# Fitting a minibinder to a bacterial cupin

The binder covers a largely hydrophobic face of β-strands, bordered by loops, on a bacterial cupin type-2 domain-containing protein. All structures and binding effects here are computed estimates, untested by experiment.

Target: MIADDFLKLDEADEAARLQASDNLFHVLFKRDDFSMELFAPRGTDTQTPHTQDEVYVISSGQSQFLRGDQVVSVRAGDALFVPAGMVHRFFDFSDDFRTWVIFFGPEGGCK

Starting 64-residue helical minibinder: SLDFSKMSYKEKAMYIALMMILAQKPNPSEEDKRLLREIHEGLKANEQLRIFAELFQEQVERVQ

Predicted complex (target, then binder):
């Protein structure tokens, strides 16, 4: 459920809500061309490219990350950028892997 | 002080991410704390981005 009047986003509380559901992510808010999710993949990350640019801020655990032809390792405290339309996915992630996702800017990406 | 109104979307997103990184850093330096405060205050002053500052205010305060 999305609420416009959140006083605080607590990563642990949002992670617990997500774990209690069948969902892999929930959209936490949207404002103009900005939105934020918490994402906790399970099994295989099957996401398809998004229409906006995005930044991941890893909040928990660790993972491998594929972006185009590049693979990097990430852990809590790391950030990743993915331009709009680019193929990407997390893989070999720890059981506790979670990440904030910020989507921003116009469809097709920022210039 | 940071004026986000002149920044690109990418710059805005990068500063939001940096705020979140600094707010969760286990042993922040005094420079980290100063930068975090500056970013957080800039976000609060910007009508579009204030929501990000408000959502993470408790975490930012813990670091100070």
């Amino acid at each position: 459920m999305i609420a416009d009047d959140f006083l605080k986003l607590d990563e642990a509380d949002e992670a617990a809500r997500l774990q209690a559901s069948d969902n892999l992510f929930h959209v936490l808010f949207k404002r103009d061309d900005f939105s934020m999710e918490l994402f906790a993949p399970r099994g295989t990350d099957t996401q398809t490219p998004h229409t906006q640019d995005e930044v991941y801020v890893i909040s928990s655990g660790q993972s491998q990350f594929l972006r185009g032809d590049q693979v990097v390792s990430v852990r809590a405290g790391d950030a990743l950028f993915v331009p709009a339309g680019m193929v990407h996915r997390f893989f070999d992630f720890s059981d506790d892997f979670r990440t904030w996702v910020i989507f921003f800017g116009p469809e097709g990406g920022c210039k | 002080s940071l004026d986000f109104s002149k920044m690109s979307y990418k710059e805005k997103a990068m500063y939001i991410a940096l705020m979140m990184i600094l707010a969760q850093k286990p042993n922040p330096s005094e420079e980290d704390k100063r930068l975090l405060r500056e970013i957080h205050e800039g976000l609060k002053a910007n009508e579009q981005l204030r929501i990000f500052a408000e959502l993470f205010q408790e975490q930012v305060e813990r670091v100070q």

Each mutant is made from the incumbent, the best design so far. Substitutions are always in the binder, and the residues they contact are the target's.

## Glutamine 24 to methionine, arginine 62 to phenylalanine

Problem: Gln24, in helix 1, hydrogen-bonds to the target's Ile58 backbone; Arg62, in helix 3, lies near the like-charged Lys8. What do hydrophobic replacements do?

Solution: Predicted binding is essentially unchanged, and the incumbent stays. Met24 only grazes the target and Phe62 finds no lasting partner. Losing a bond may offset relieving a repulsion.

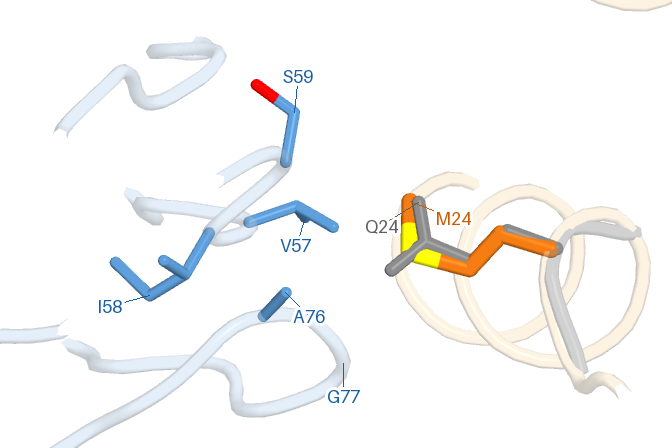
Glutamine 24 (gray) to methionine (orange), with target Val57, Ile58 and Ser59 (blue). Only one of the repeated predictions is pictured each time, with dashes for its possible hydrogen bonds; the text follows the consensus of the predictions, so the two can differ.

## Alanine 17 to lysine, phenylalanine 52 to tyrosine

Problem: Ala17, in helix 1, brushes Val55, Val57 and Ile102; Phe52, in helix 3, rests against Phe29, Phe34 and Met36. How do lysine and tyrosine compare?

Solution: The modelled interface deteriorates sharply, leaving no reliable binding arrangement. Burying a charge or hydroxyl here may be costly.

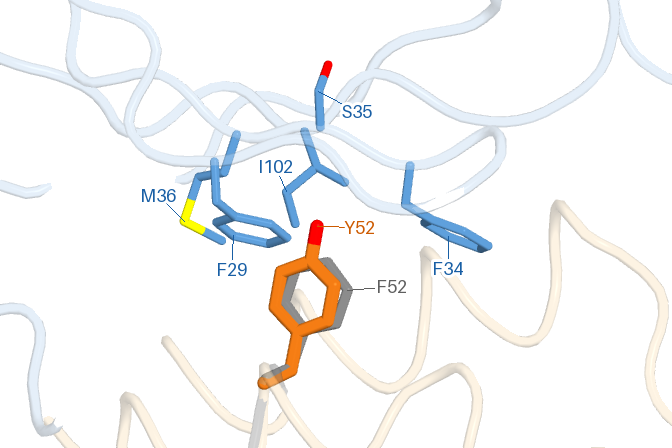
Phenylalanine 52 to tyrosine, overlaid on the incumbent's pose near target Phe29, Phe34 and Met36.

## Lysine 10 to leucine, glutamine 24 to glutamate

Problem: Lys10, in helix 1, leans on Phe81, while Gln24 bonds to Ile58. What changes with leucine and glutamate?

Solution: The pair is predicted to be harmless but is not kept. Leu10 adds contact with Phe104, perhaps balancing Glu24's disengagement.

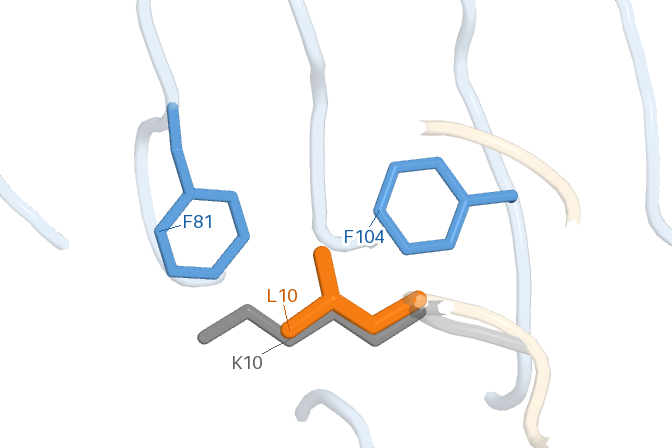
Lysine 10 to leucine, beside target Phe81 and Phe104.

## Phenylalanine 52 to tryptophan, glutamate 58 to glutamine

Problem: Phe52 meets Phe29, Phe34 and Met36; Glu58, in helix 3, forms a salt bridge with Lys8. What follows from enlarging one and neutralizing the other?

Solution: This is predicted to diminish binding greatly, and placement becomes uncertain. Crowding or the missing charge could be responsible.

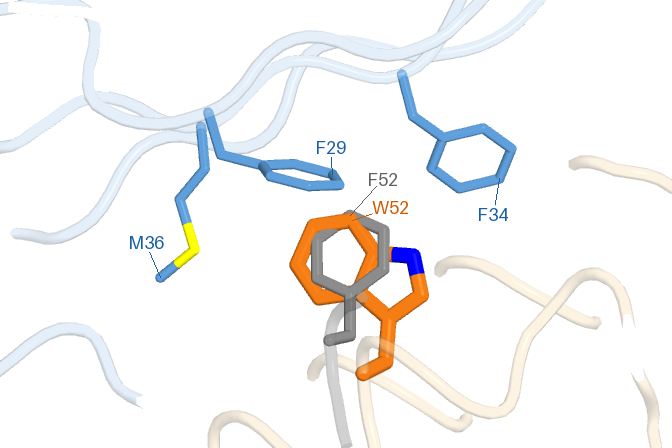
Phenylalanine 52 to tryptophan, with target Phe29, Phe34 and Met36.

## Alanine 13 to lysine, isoleucine 51 to tyrosine

Problem: Ala13, in helix 1, touches Phe104; Ile51, in helix 3, touches Phe29. How do longer side chains fare?

Solution: They come out far behind in the prediction, without a dependable pose. Lysine may bury its charge, or tyrosine may not fit.

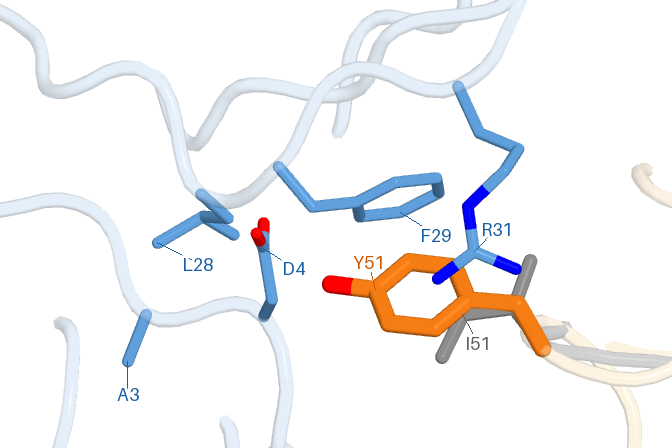
Isoleucine 51 to tyrosine, overlaid on the incumbent's pose near target Phe29 and Arg31.

## Alanine 13 to tyrosine, glutamine 48 to tyrosine

Problem: Ala13 contacts Phe104, and loop residue Gln48 contacts Phe34. What do two aromatic rings do here?

Solution: They are predicted to be very harmful, and no convincing complex forms. Position 13 may have limited room.

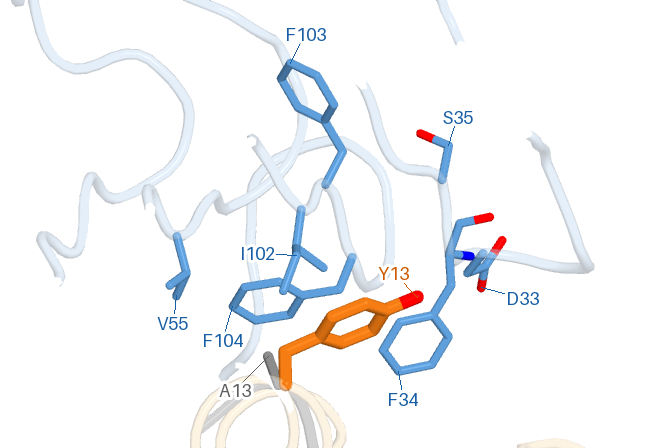
Alanine 13 to tyrosine, overlaid on the incumbent's pose near target Phe34, Ile102 and Phe104.

## Alanine 13 to valine, isoleucine 51 to threonine

Problem: Ala13 sits against Phe104 and Ile51 against Phe29. How do small, branched replacements perform?

Solution: The modelled interface improves, making this mutant the incumbent. Val13 reaches Val55, Ile102 and Phe104, while Thr51 keeps Phe29 and hydrogen-bonds to Arg31. Fuller packing, the new bond or both may contribute.

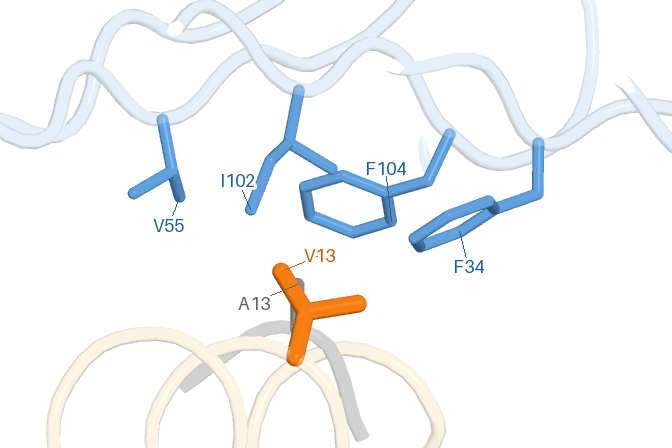
Alanine 13 to valine, among target Val55, Ile102 and Phe104.

## Glutamine 24 to methionine, phenylalanine 52 to glutamine

Problem: Gln24 now skims Ser59 and Trp100, while Phe52 contacts Phe29 and Phe34. What happens with methionine and glutamine?

Solution: Predicted binding falls steeply, with no trustworthy pose. Met24 was tolerated earlier, so suspicion falls on losing the ring's hydrophobic bulk.

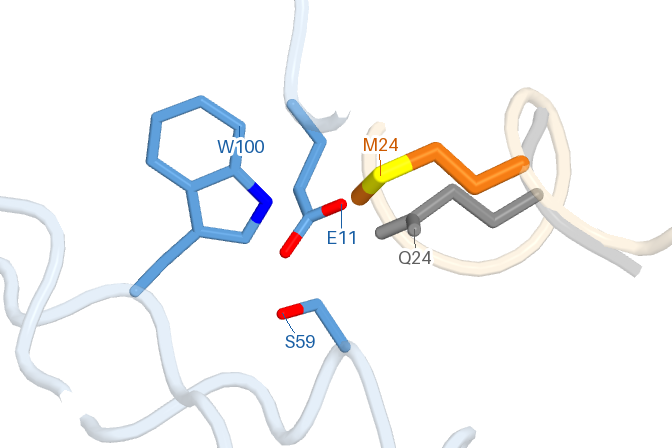
Glutamine 24 to methionine, overlaid on the incumbent's pose near target Ser59 and Trp100.

## Lysine 10 to valine, methionine 20 to serine

Problem: Lys10 lies along Phe81 and Phe104; Met20, in helix 1, nestles among Met36, Val57 and Trp100. What does shortening both do?

Solution: The mutant comes out far behind in the prediction and cannot be placed reliably. Serine plausibly leaves a hydrophobic hollow unfilled.

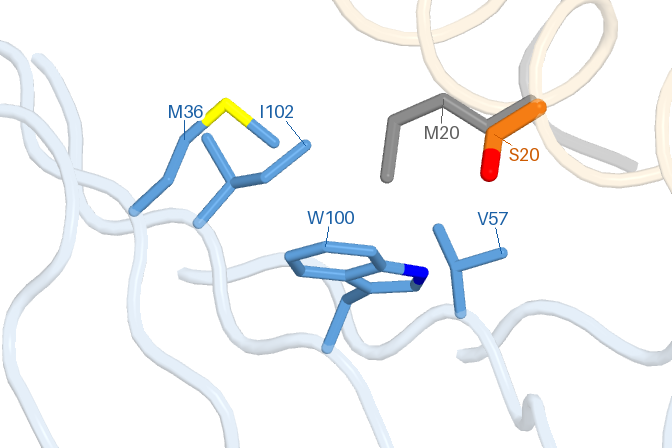
Methionine 20 to serine, overlaid on the incumbent's pose near target Met36, Val57 and Trp100.

## Isoleucine 16 to phenylalanine, phenylalanine 52 to glutamine

Problem: Ile16, in helix 1, currently lacks a consistent partner; Phe52 touches Phe29 and Phe34. What if the ring changes helices?

Solution: The exchange is predicted to boost binding and is carried forward. Phe16 contacts Phe34, Met36 and Ile102, while Gln52 retains Phe29 and Phe34. Since Gln52 previously accompanied a large loss, Phe16 probably supplies the missing bulk.

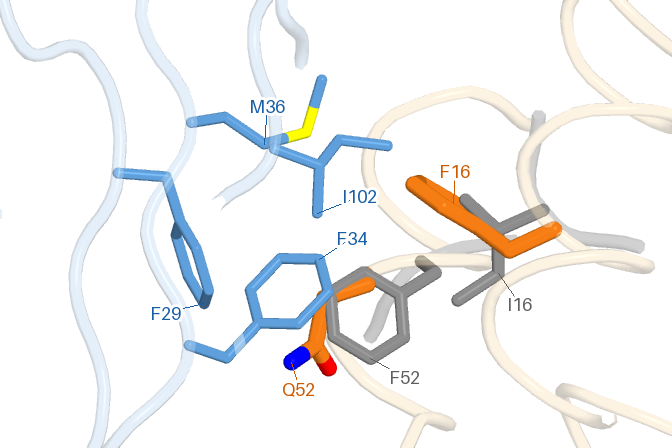
Isoleucine 16 to phenylalanine and phenylalanine 52 to glutamine, with target Phe29, Phe34, Met36 and Ile102.

## Tyrosine 9 to asparagine, threonine 51 to tyrosine

Problem: Tyr9, in helix 1, hydrogen-bonds to Asp33 and covers Phe104 and Gly105; Thr51 bonds to Arg31. How do asparagine and tyrosine fare?

Solution: The modelled interface deteriorates severely, leaving the pose unresolved. Either substitution could disrupt a hydrogen bond and its surrounding packing.

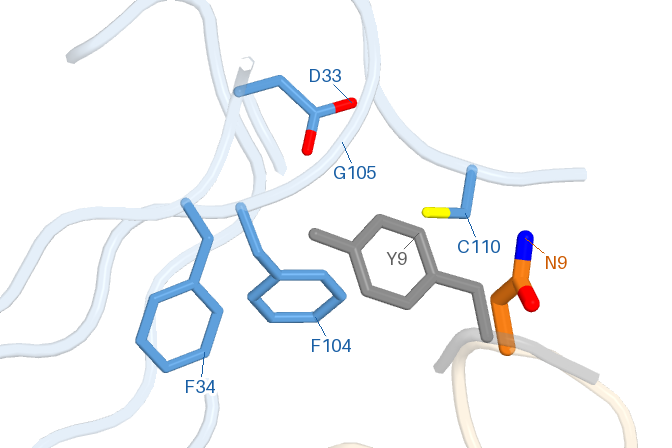
Tyrosine 9 to asparagine, overlaid on the incumbent's pose near target Asp33, Phe104 and Gly105.

## Glutamine 52 to isoleucine, leucine 55 to arginine

Problem: Gln52 meets Phe29 and Phe34. Leu55, in helix 3, contacts Leu7, Leu9 and Phe29, sharing a backbone hydrogen bond with Leu9. What do isoleucine and arginine bring?

Solution: Together they are predicted to be very harmful. The binder shifts, neither new residue keeps a contact, and Thr51 loses its bond to Arg31. Arginine's charge probably suits this nonpolar site poorly.

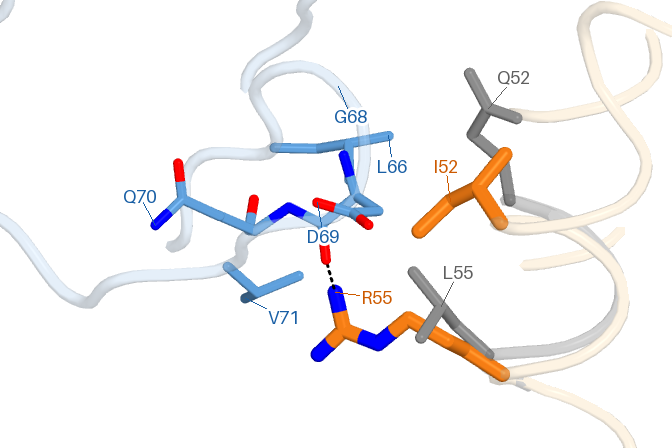
Glutamine 52 to isoleucine and leucine 55 to arginine, with the incumbent overlaid on the mutant's pose near target Leu66, Asp69 and Val71.

## Threonine 51 to isoleucine, glutamine 59 to glutamate

Problem: Thr51 hydrogen-bonds to Arg31, and Gln59, in helix 3, to Leu9's backbone. What results from restoring isoleucine and adding an acid?

Solution: Predicted binding diminishes greatly, with no credible pose. Isoleucine lacks the hydroxyl and glutamate cannot donate a hydrogen bond, so both links may be lost.

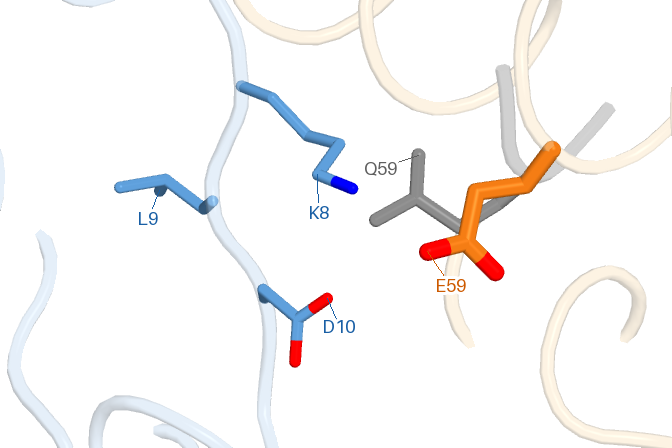
Glutamine 59 to glutamate, overlaid on the incumbent's pose near target Lys8, Leu9 and Asp10.

## Lysine 10 to methionine, leucine 55 to phenylalanine

Problem: Lys10 contacts Phe81 and Phe104; Leu55 sits among Leu7, Leu9 and Phe29. How do these nonpolar replacements perform?

Solution: They come out far behind in the prediction, their placement unclear. Position 10 accepted leucine earlier, suggesting the ring at 55 fits badly.

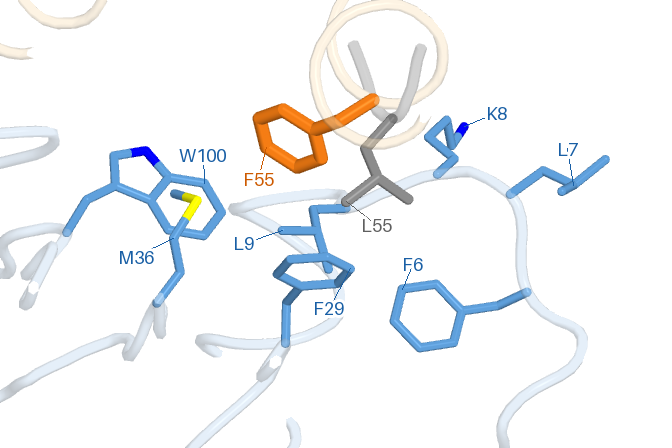
Leucine 55 to phenylalanine, overlaid on the incumbent's pose near target Leu7, Leu9 and Phe29.

## Glutamate 54 to leucine, glutamate 58 to aspartate

Problem: In helix 3, Glu54 grazes Leu7 and Glu58 pairs with Lys8. What comes of removing one acid and shortening the other?

Solution: The pair is predicted to be helpful, giving a new incumbent. Leu54 still only grazes Leu7, Asp58 keeps the salt bridge, and binder Phe56 gains contact with Trp100. These contacts do not clearly explain the gain.

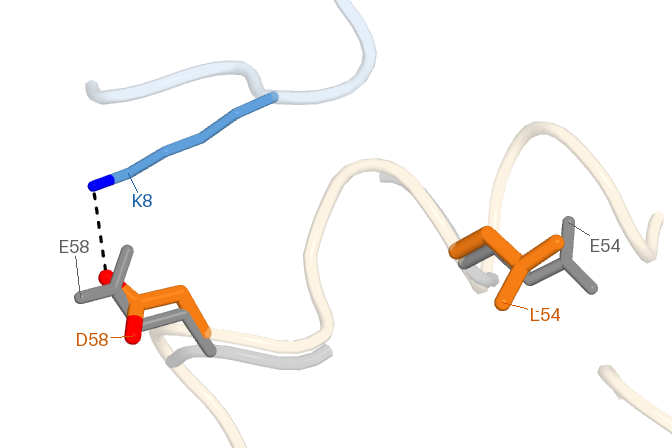
Glutamate 54 to leucine and glutamate 58 to aspartate, with target Lys8.

## Leucine 55 to isoleucine, phenylalanine 56 to isoleucine

Problem: Leu55 contacts Leu7, Lys8, Leu9 and Phe29; neighboring Phe56 contacts Leu9, Met36 and Trp100. What do two isoleucines do?

Solution: The modelled interface deteriorates drastically, and no reliable pose emerges. Branching near the backbone or losing the ring may spoil the fit.

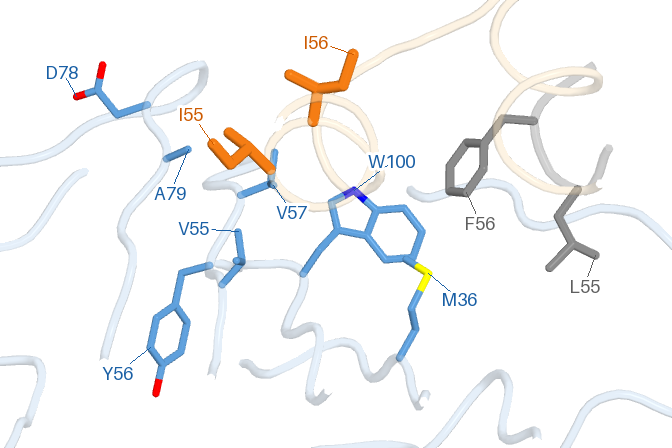
Leucine 55 and phenylalanine 56 to isoleucine, overlaid on the incumbent's pose, with target Met36, Val57 and Trp100.

## What this target wants

The best design comes from the mutant that introduces Leu54 and Asp58, and it retains Val13, Phe16, Thr51 and Gln52. It comes out far ahead of the start in the prediction, with a confidently modelled interface.

Final design: SLDFSKMSYKEKVMYFALMMILAQKPNPSEEDKRLLREIHEGLKANEQLRTQALLFQDQVERVQ

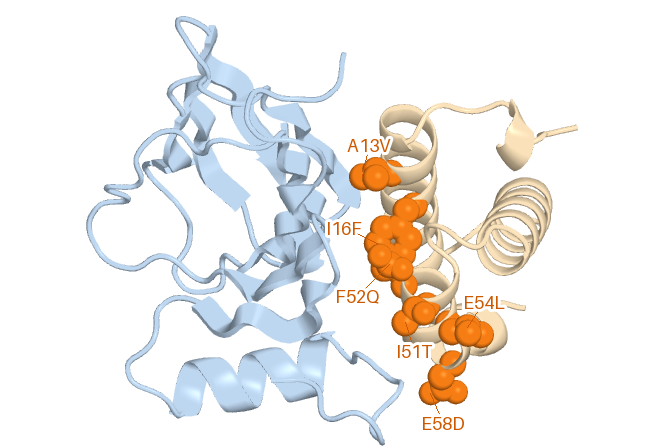
The final complex, with the target pale blue, the binder pale orange and substituted side chains as orange spheres.

Because substitutions come in pairs, individual preferences are inferences. The predictions favor a closely fitted hydrophobic center on the binder: compact valine at 13, phenylalanine at 16 and 56, methionine at 20 and leucine at 55. These cover target Leu9, Phe29, Phe34, Met36, Trp100, Ile102 and Phe104. Glutamine serves at 52 when binder Phe16 accompanies it.

Around this center, they favor hydrogen bonds from binder Tyr9, Thr51 and Gln59 to target Asp33, Arg31 and the Leu9 backbone, respectively, plus an acid at 58 facing target Lys8. Binder positions 10, 24 and 62 appear more tolerant. The predictions argue against positive charge at 13, 17 or 55, rings at 13, 51 or 55, rings larger than phenylalanine's at 52, and shrinking 9, 20 or 56.